The target was an ANTAR domain-containing protein from Streptomyces.

Target sequence: MSSPPTSPLDERDEMEALRRECEHLRAAVGAHEAVDQAIGVIVAVGRVEPAVAWDVLREVSMNRNRKLRLVADTLVAWASGRGELPDDVRRELRVRLASALRPT

Starting nanobody, numbered sequentially along the chain: QVQLVESGGGLVQPGGSLRLSCAASGSISSLTPMGWYRQAPGKQRELVAHIVAFDATNYADSVKGRFTISRDNAKNTVYLQMNSLKPEDTAVYYCNEVPTPRRRRARGGGLGLLSWGQGTQVTVSS

Co-folded model of the target and the binder:
């Protein structure tokens, strides 16, 4: 059990710190949702296992120097009919999927 | 329900070429993964080539470098260009959707999500 703050100003500072932590956690949850959804898109259109789809998504992000969350958002939007894939992302997806489909 | 019709098979000499066609009776999205399968007498049906979204392709080792899968979305048709044919390529060739990894492992479901067509016979002999 922690001691209570000694003044009203300490309580306000603690509440503001907690509020910012909640905002950071909510943003992190949102990023995970987008990435998981994009993995599902790649599973469906590429007929690959989820772990393979994750590798494809990660490699597209790395090779095109685009933030992972933004690639994921773009894929989900495209799959929902709400936009087109940038040409460099589309071509990289083709390369990564072709490599991922090779038999072991 | 989409029906698939294979054509283009025939009798060829070793080293010859054939181009197989798979026509769909209805629209198939260019994003739908499609594959060519073959079944030789006494053997199980095997996937030899497939094409997925963004025209990413893959091939069985036995046909790599000799076969090319492609599609023409305007014609709702998938092709298999077969070059340098060998007697071992003799089989009935079929096209179908490529199932998800989960469906590929399902008992009773087997390969493909669409009904199999009659196939097209390819015979490579002297």
């Amino acid at each position: 059990m922690s001691s209570p703050p000694t003044s009203p100003l300490d309580e306000r500072d603690e509440m503001e710190a907690l509020r910012r932590e909640c905002e950071h956690l909510r943003a992190a949850v949102g990023a995970h949702e987008a990435v998981d959804q994009a993995i599902g898109v790649i599973v469906a259109v590429g007929r690959v296992e989820p772990a393979v789809a994750w590798d494809v998504l990660r490699e597209v992000s790395m090779n095109r120097n685009r933030k992972l969350r933004l690639v994921a958002d773009t894929l989900v939007a495209w799959a929902s009919g709400r936009g087109e894939l940038p040409d460099d992302v589309r071509r990289e997806l083709r390369v990564r999927l072709a490599s991922a489909l090779r038999p072991t | 329900q989409v029906q698939l019709v294979e054509s283009g098979g025939g009798l060829v000499q070793p080293g010859g070429s054939l181009r197989l066609s798979c026509a769909a009776s209805g629209s198939i999205s260019s994003l739908t993964p499609m594959g060519w399968y073959r079944q030789a007498p006494g053997k199980q049906r095997e996937l030899v080539a497939h094409i997925v979204a963004f025209d990413a392709t893959n091939y069985a080792d036995s046909v790599k470098g000799r076969f090319t899968i492609s599609r023409d979305n305007a014609k709702n048709t998938v092709y298999l260009q077969m070059n340098s044919l060998k007697p071992e390529d003799t089989a009935v060739y079929y096209c179908n959707e490529v199932p998800t990894p989960r469906r590929r492992r399902a008992r009773g479901g087997g390969l493909g999500l669409l009904s199999w067509g009659q196939g097209t016979q390819v015979t490579v002999s002297s």

All structures and binding outcomes described here were predicted by computation, and none was measured in an experiment.

In the first step, variant F54L+A56M+P99M was predicted to be a severely compromised binder, and the starting design remained the incumbent. In the binder's CDR2, F54 had rested among target residues W78, L85, R90, L93, R94 and L97, while A56 lay against the target helix at R94, L97 and A98. Binder P99, in CDR3, had only grazed target R47. The variant could not be placed reliably. Leucine may have underfilled the aromatic site, or methionine crowded the helix, but the mutations were not tested separately.

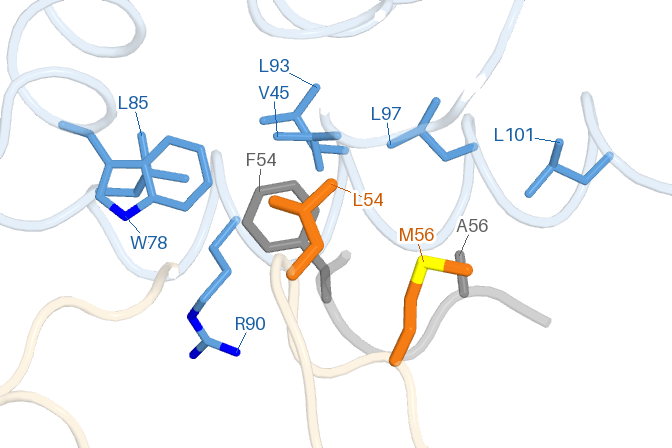
F54L+A56M near target W78, L85, L93 and L97, with old side chains in gray, new ones in orange and target residues in blue. Throughout, dashed lines are the polar contacts of just the one model drawn; only those that persist from model to model count as bonds in the text.

Following H50L+V52L+R104I, the binder was expected to hold the target far less tightly. Binder H50 and V52 had both touched target L101, with V52 also meeting G46, whereas binder R104 had scarcely reached target R47. No dependable binding arrangement emerged. Contact with a glycine means a close approach to the backbone, so a longer side chain at position 52 was one plausible source of trouble.

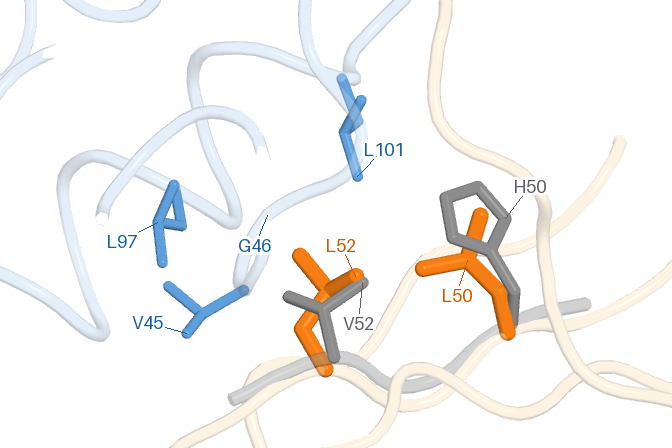
H50L+V52L beside target V45, G46, L97 and L101.

The F54S+N58Q variant was predicted to bind much less tightly than the incumbent, and its position on the target was uncertain. Serine removed the ring that had covered the hydrophobic patch around target W78. Glutamine lengthened binder N58, whose amide had formed a hydrogen bond to the backbone of target L101. Either the lost surface or the altered reach could have been responsible.

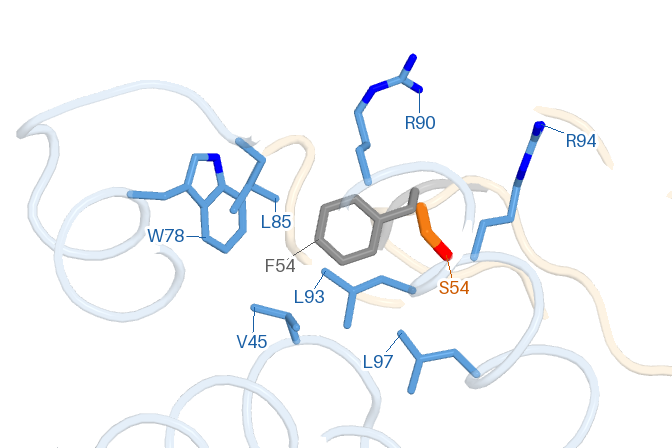
F54S, with the variant overlaid on the incumbent's pose, among target W78, L85, R90, L93, R94 and L97.

In the prediction, L31R+P33A+P101A seemed favorable to binding, and this variant became the incumbent. In CDR1, L31 had simply leaned on target W78, whereas R31 contacted both W78 and A79 and formed hydrogen bonds to their backbone. Arginine suits such a helix end, where carbonyl oxygens are often free to accept hydrogen bonds. Binder A33 kept the contact with target R47, and binder A101 kept V48 and E49 but released R47.

The gain came despite losing the salt bridge from binder E97 to target R47, along with the packing of binder V98 against R47 and of binder H50 against target L101. The new hydrogen bonds offered a possible explanation, although no single mutation could be credited.

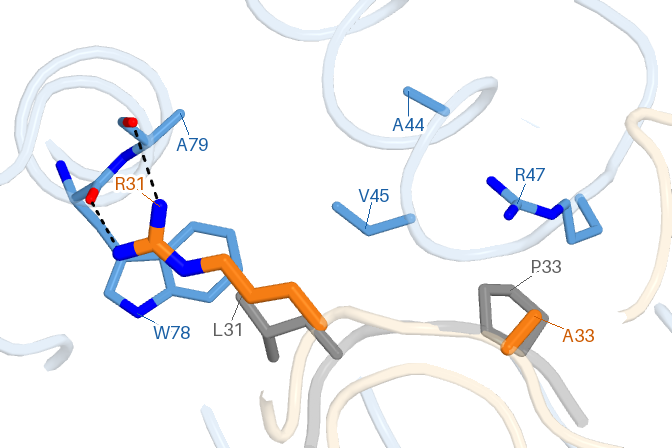
L31R+P33A beside target V45, R47, W78 and A79.

Variant N58D+A101Q+R104V behaved in the model as a greatly weakened binder, with no trustworthy placement. In the incumbent, binder R104 donated a hydrogen bond to the backbone of target R47, which a valine side chain cannot do. The step also put a negative charge at binder position 58, near the backbone of target L101, and added bulk where binder A101 met target V48 and E49. Any of these could have contributed.

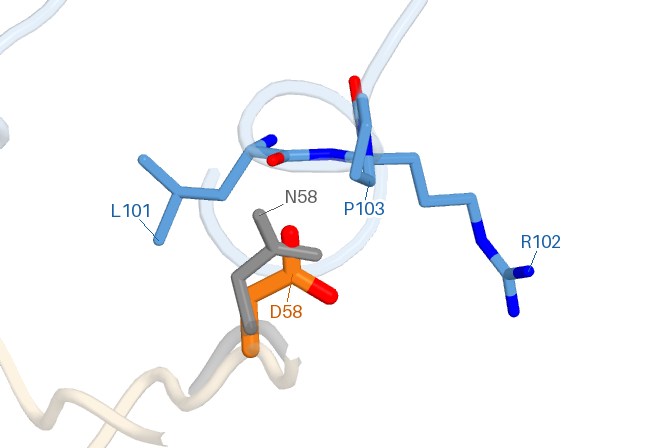
N58D beside target L101, R102 and P103.

Following A53F, predicted binding became far weaker, and the complex was no longer well defined. Binder A53 had sat against target V45, the two joined by a hydrogen bond between their backbones. Such a bond holds the chains close together, so the result of this lone mutation suggested that a phenyl ring could not be accommodated there.

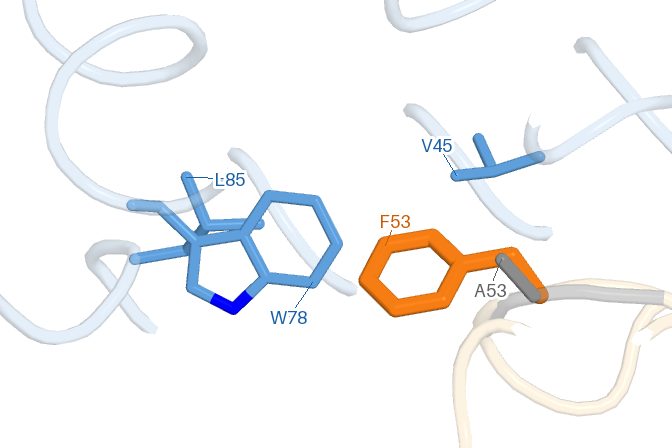
A53F near target V45, W78 and L85.

The R104Y variant was expected to bind less tightly than the incumbent. The hydrogen bond from binder R104 to the backbone of target R47 disappeared, and tyrosine found no lasting contact in its place. Arginine's length and flexibility probably let it reach an acceptor that the rigid phenol could not.

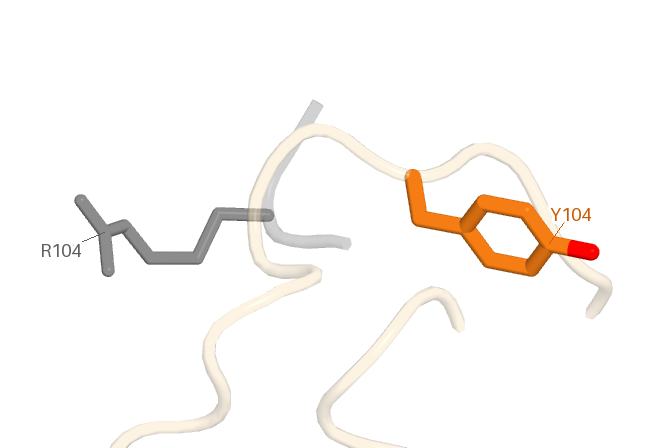
R104Y, with the old binder overlaid on the new pose and no target residue near enough to draw.

When placed in the incumbent, D55Y+T57N appeared strongly unfavorable to modelled binding. Both original residues were peripheral: binder D55 only brushed target R94, and binder T57 brushed A98 and L101. These slight contacts did not explain why the variant lacked a reliable pose, though the pair may have helped to shape CDR2.

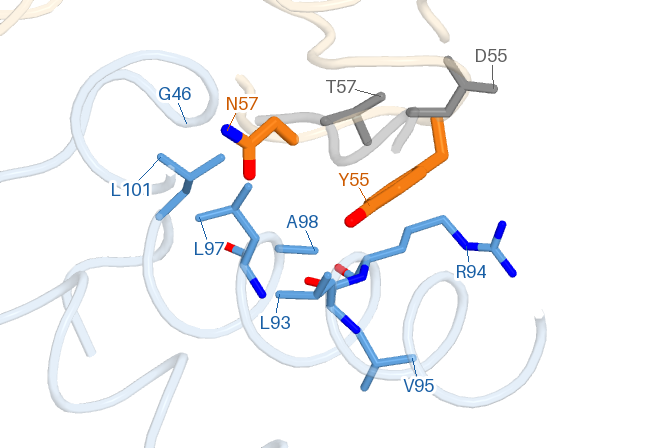
D55Y+T57N, overlaid on the incumbent's pose, near target R94, L97, A98 and L101.

Variant V52T+T100S was computed to be a badly compromised binder and could not be positioned with confidence. Threonine resembles valine in shape, but it brought a hydroxyl to the place where binder V52 met target G46 and L101. Binder T100 had made only glancing contact with target R47. Position 52 was therefore the likelier cause, although this step alone could not establish that.

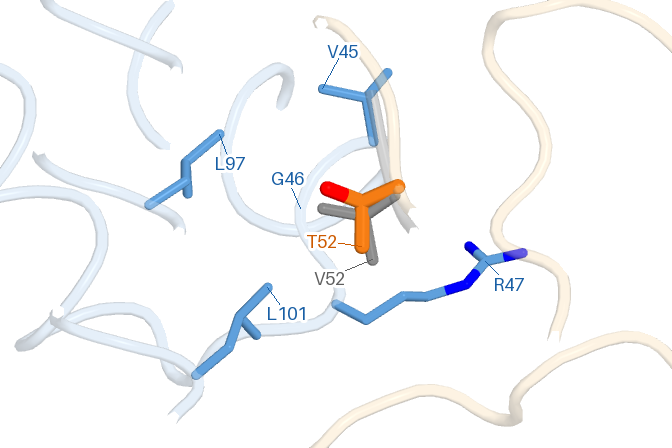
V52T beside target G46, R47 and L101.

Following A53L+R102V, the binder was predicted to grip the target much less tightly, with no settled pose. Binder R102 had hardly touched target E49, whereas binder A53 had paired its backbone with target V45. Crowding by leucine would agree with the A53F result, but removing a positive charge near E49 might also have mattered.

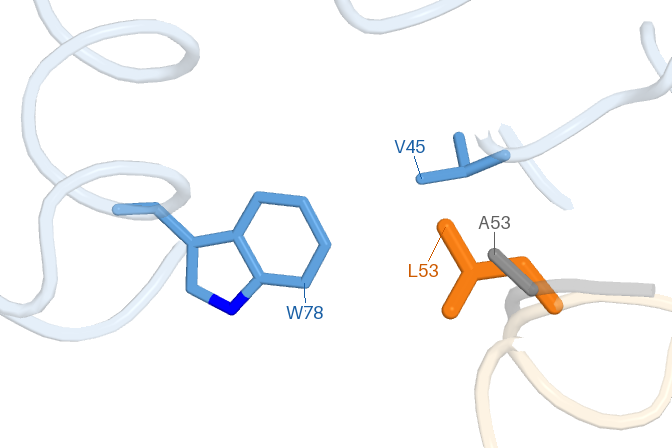
A53L beside target V45 and W78.

The V52I+A56E variant was expected to bind far more weakly than the incumbent, and it gave no credible complex. Isoleucine added a carbon at the binder's contact with target G46 and L101. Glutamate might in principle have paired with target R94, but it also brought bulk and charge to the spot where a methyl group had fitted against target L97 and A98.

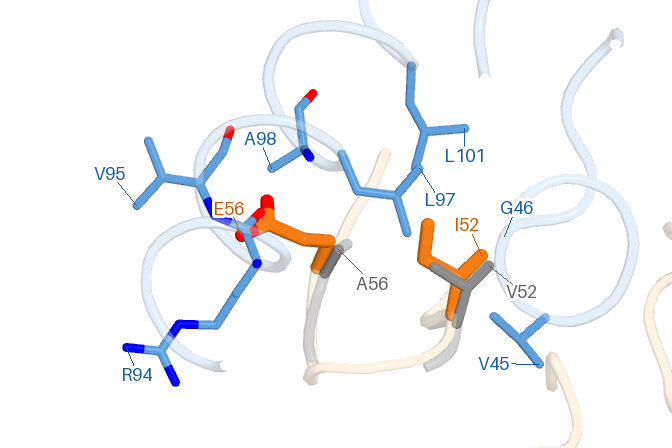
V52I+A56E, overlaid on the incumbent's pose, near target G46, R94, L97, A98 and L101.

On its own, V52T seemed highly unfavorable to predicted binding, again leaving the pose unresolved. This mutation was thus sufficient for a large loss without T100S. Because side-chain size hardly changed, polarity was the likely cause: a hydroxyl buried between target G46 and L101 would give up water, perhaps without gaining a partner.

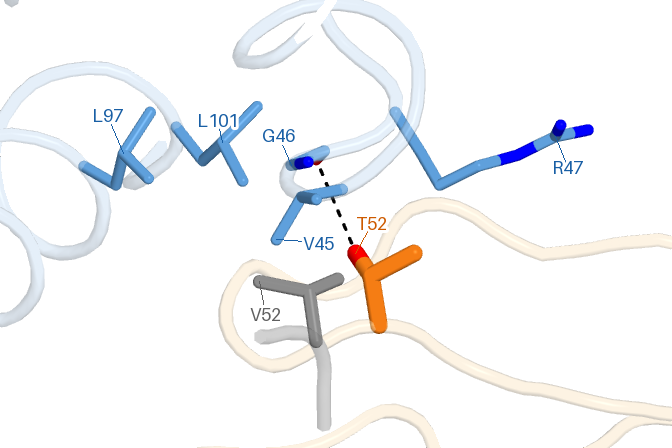
V52T among target V45, G46, R47, L97 and L101.

Variant D55T+A56Y+A101G behaved computationally as a much poorer binder, for which no firm placement was found. Tyrosine may have been too large for the space between binder position 56 and the target helix. Meanwhile, glycine removed the binder methyl group beside target V48 and E49, and D55T removed a charge near target R94. Their contributions could not be separated.

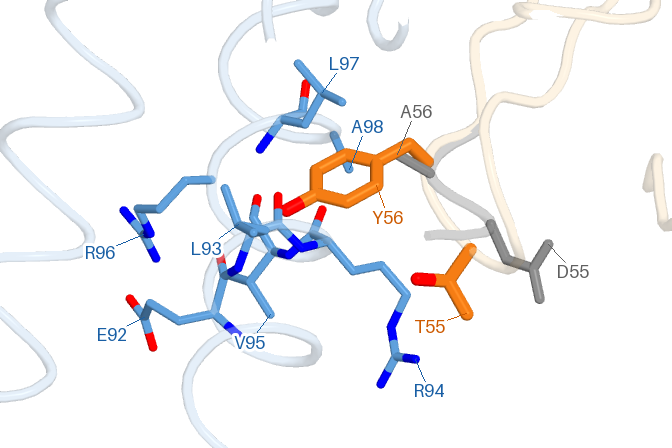
D55T+A56Y, overlaid on the incumbent's pose, beside target L93, R94, L97 and A98.

Following R31Y+V98P, the binder was expected to bind less tightly. Binder Y31 lay against target V45 and W78 but lacked arginine's hydrogen bonds to the W78 and A79 backbone. Proline, which restricts the main chain and has no amide hydrogen, did not retain the backbone hydrogen bond from binder position 98 to target R47. Binder A101 also lost touch with target V48. The aromatic contacts apparently did not repay these losses.

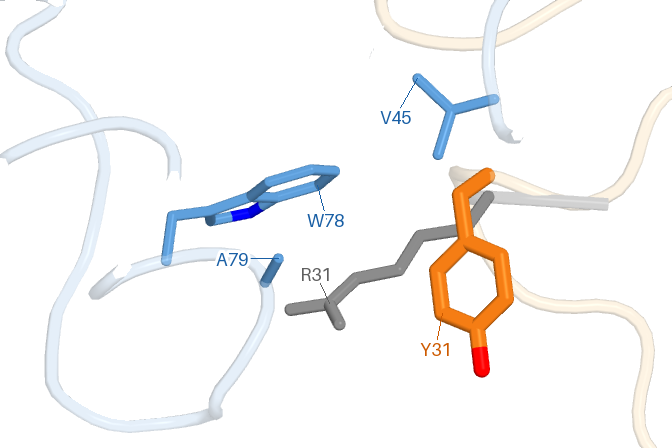
R31Y beside target V45, W78 and A79.

The A56P+A101F variant had much weaker predicted binding than the incumbent and no convincing pose. Both mutations replaced binder alanines that lay directly on the target, A56 at R94, L97 and A98, and A101 at V48 and E49. Proline could have distorted the CDR2 backbone, and phenylalanine could have pushed CDR3 away.

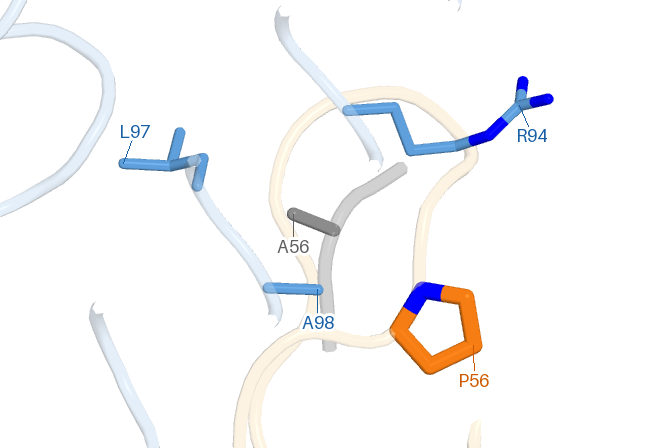
A56P, overlaid on the incumbent's pose, beside target R94, L97 and A98.

Introduced into the incumbent, P99I appeared unfavorable to computed binding. Binder P99 had only skimmed target R47, and isoleucine made no persistent contact. Elsewhere, binder H50 regained target L101, binder E97 recovered its salt bridge to target R47, and binder T100 settled against R47, while binder A101 lost target V48. These shifts did not readily explain the decline, so proline may have mattered mainly for the shape of CDR3.

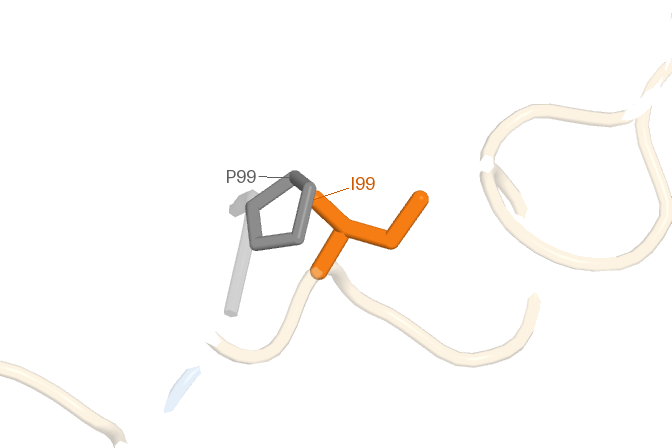
P99I, with no target residue close enough to be shown.

Variant H50M was predicted to be a greatly improved binder and became the incumbent, retaining L31R+P33A+P101A. Binder H50 had only just reached target L101, whereas methionine lay against both L101 and P103. In addition, the binder's framework residue L47 now met target P103, and binder N58 gained a hydrogen bond to the backbone of target A98. A flexible, nonpolar side chain probably conformed to this leucine and proline surface better than the polar histidine ring, allowing its neighbors to close in.

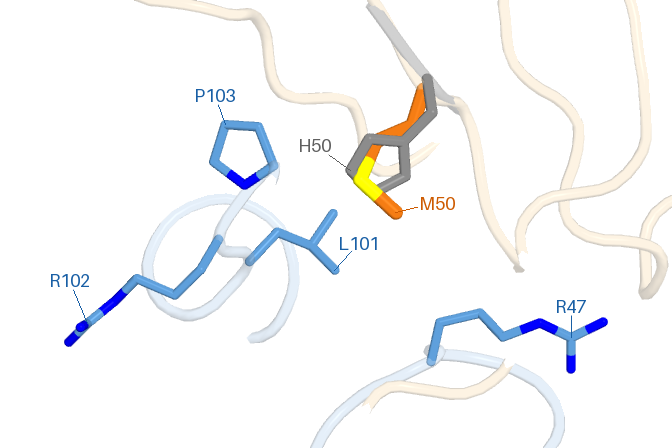
H50M near target R47, L101, R102 and P103.

Following A101K, the binder was expected to hold the target far less tightly than the new incumbent. Alanine had fitted against target V48 and E49, but lysine made only marginal contact with R47 and E49 and formed no salt bridge. Binder L47 lost target P103, binder V52 lost target R47, and binder N58 lost its hydrogen bond to target A98. Such scattered losses suggested that the long side chain had disturbed the seating of the whole nanobody.

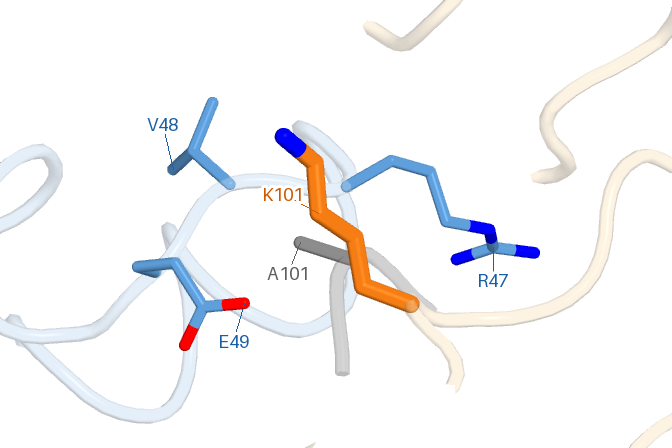
A101K beside target R47, V48 and E49.

The V98F+T100S variant was predicted to bind more tightly than the incumbent and replaced it. Binder F98 preserved the backbone hydrogen bond to target R47 and added packing against that residue, a reasonable role for an aromatic ring beside arginine. Binder S100, like threonine, remained at the fringe of R47. Binder R31 also gained contact with target V45, while binder N58 lost its packing against target L101. The contacts pointed toward F98 as the source of the gain, but neither mutation was tested alone.

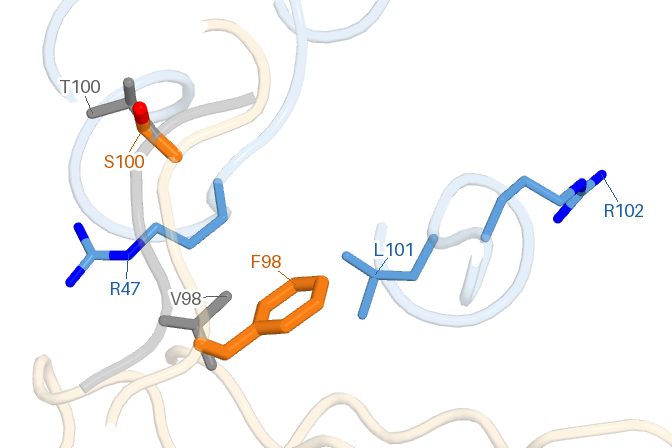
V98F+T100S near target R47, L101 and R102.

The best design overall carried L31R+P33A+H50M+V98F+T100S+P101A. It had a confidently modelled interface and was predicted to bind far better than the starting nanobody.

Final sequence: QVQLVESGGGLVQPGGSLRLSCAASGSISSRTAMGWYRQAPGKQRELVAMIVAFDATNYADSVKGRFTISRDNAKNTVYLQMNSLKPEDTAVYYCNEFPSARRRRARGGGLGLLSWGQGTQVTVSS

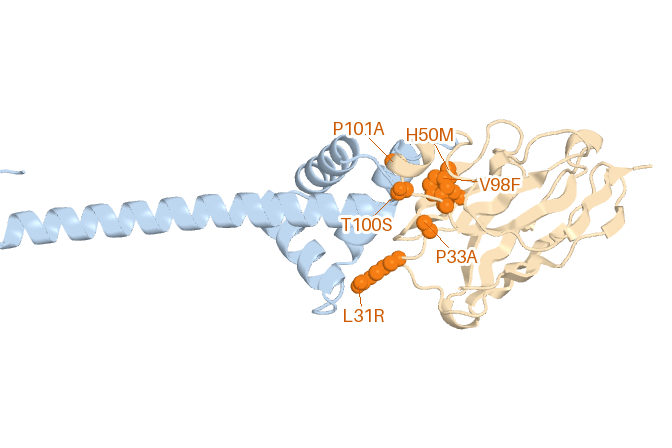
The whole final complex, with the target in pale blue, the binder in pale orange and side chains that differ from the start as orange spheres.

Against this target, the predictions favored a closely fitted, largely nonpolar CDR2. Its center was the aromatic F54, set against target V45, W78, L85, R90, L93, R94 and L97. Around it, the binder did best with small alanines at 53 and 56, valine at 52, a flexible methionine at 50 reaching target L101 and P103, and asparagine at 58 bonding to the backbone of target A98 and L101.

In the other loops, the predictions favored hydrogen bonds to the target backbone, from binder R31 to W78 and A79 and from binder R104 to R47. The preferred binder also placed A33 and F98 against target R47, kept A101 small beside target V48 and E49, retained P99, and paired R105 with target E49 in a salt bridge. The clearest things to avoid in the binder were a hydroxyl at 52, a bulky residue at 53, lysine at 101, isoleucine at 99 and tyrosine at 104. Replacing F54, A56 or N58 was also disfavored, though only ever in combination with other mutations.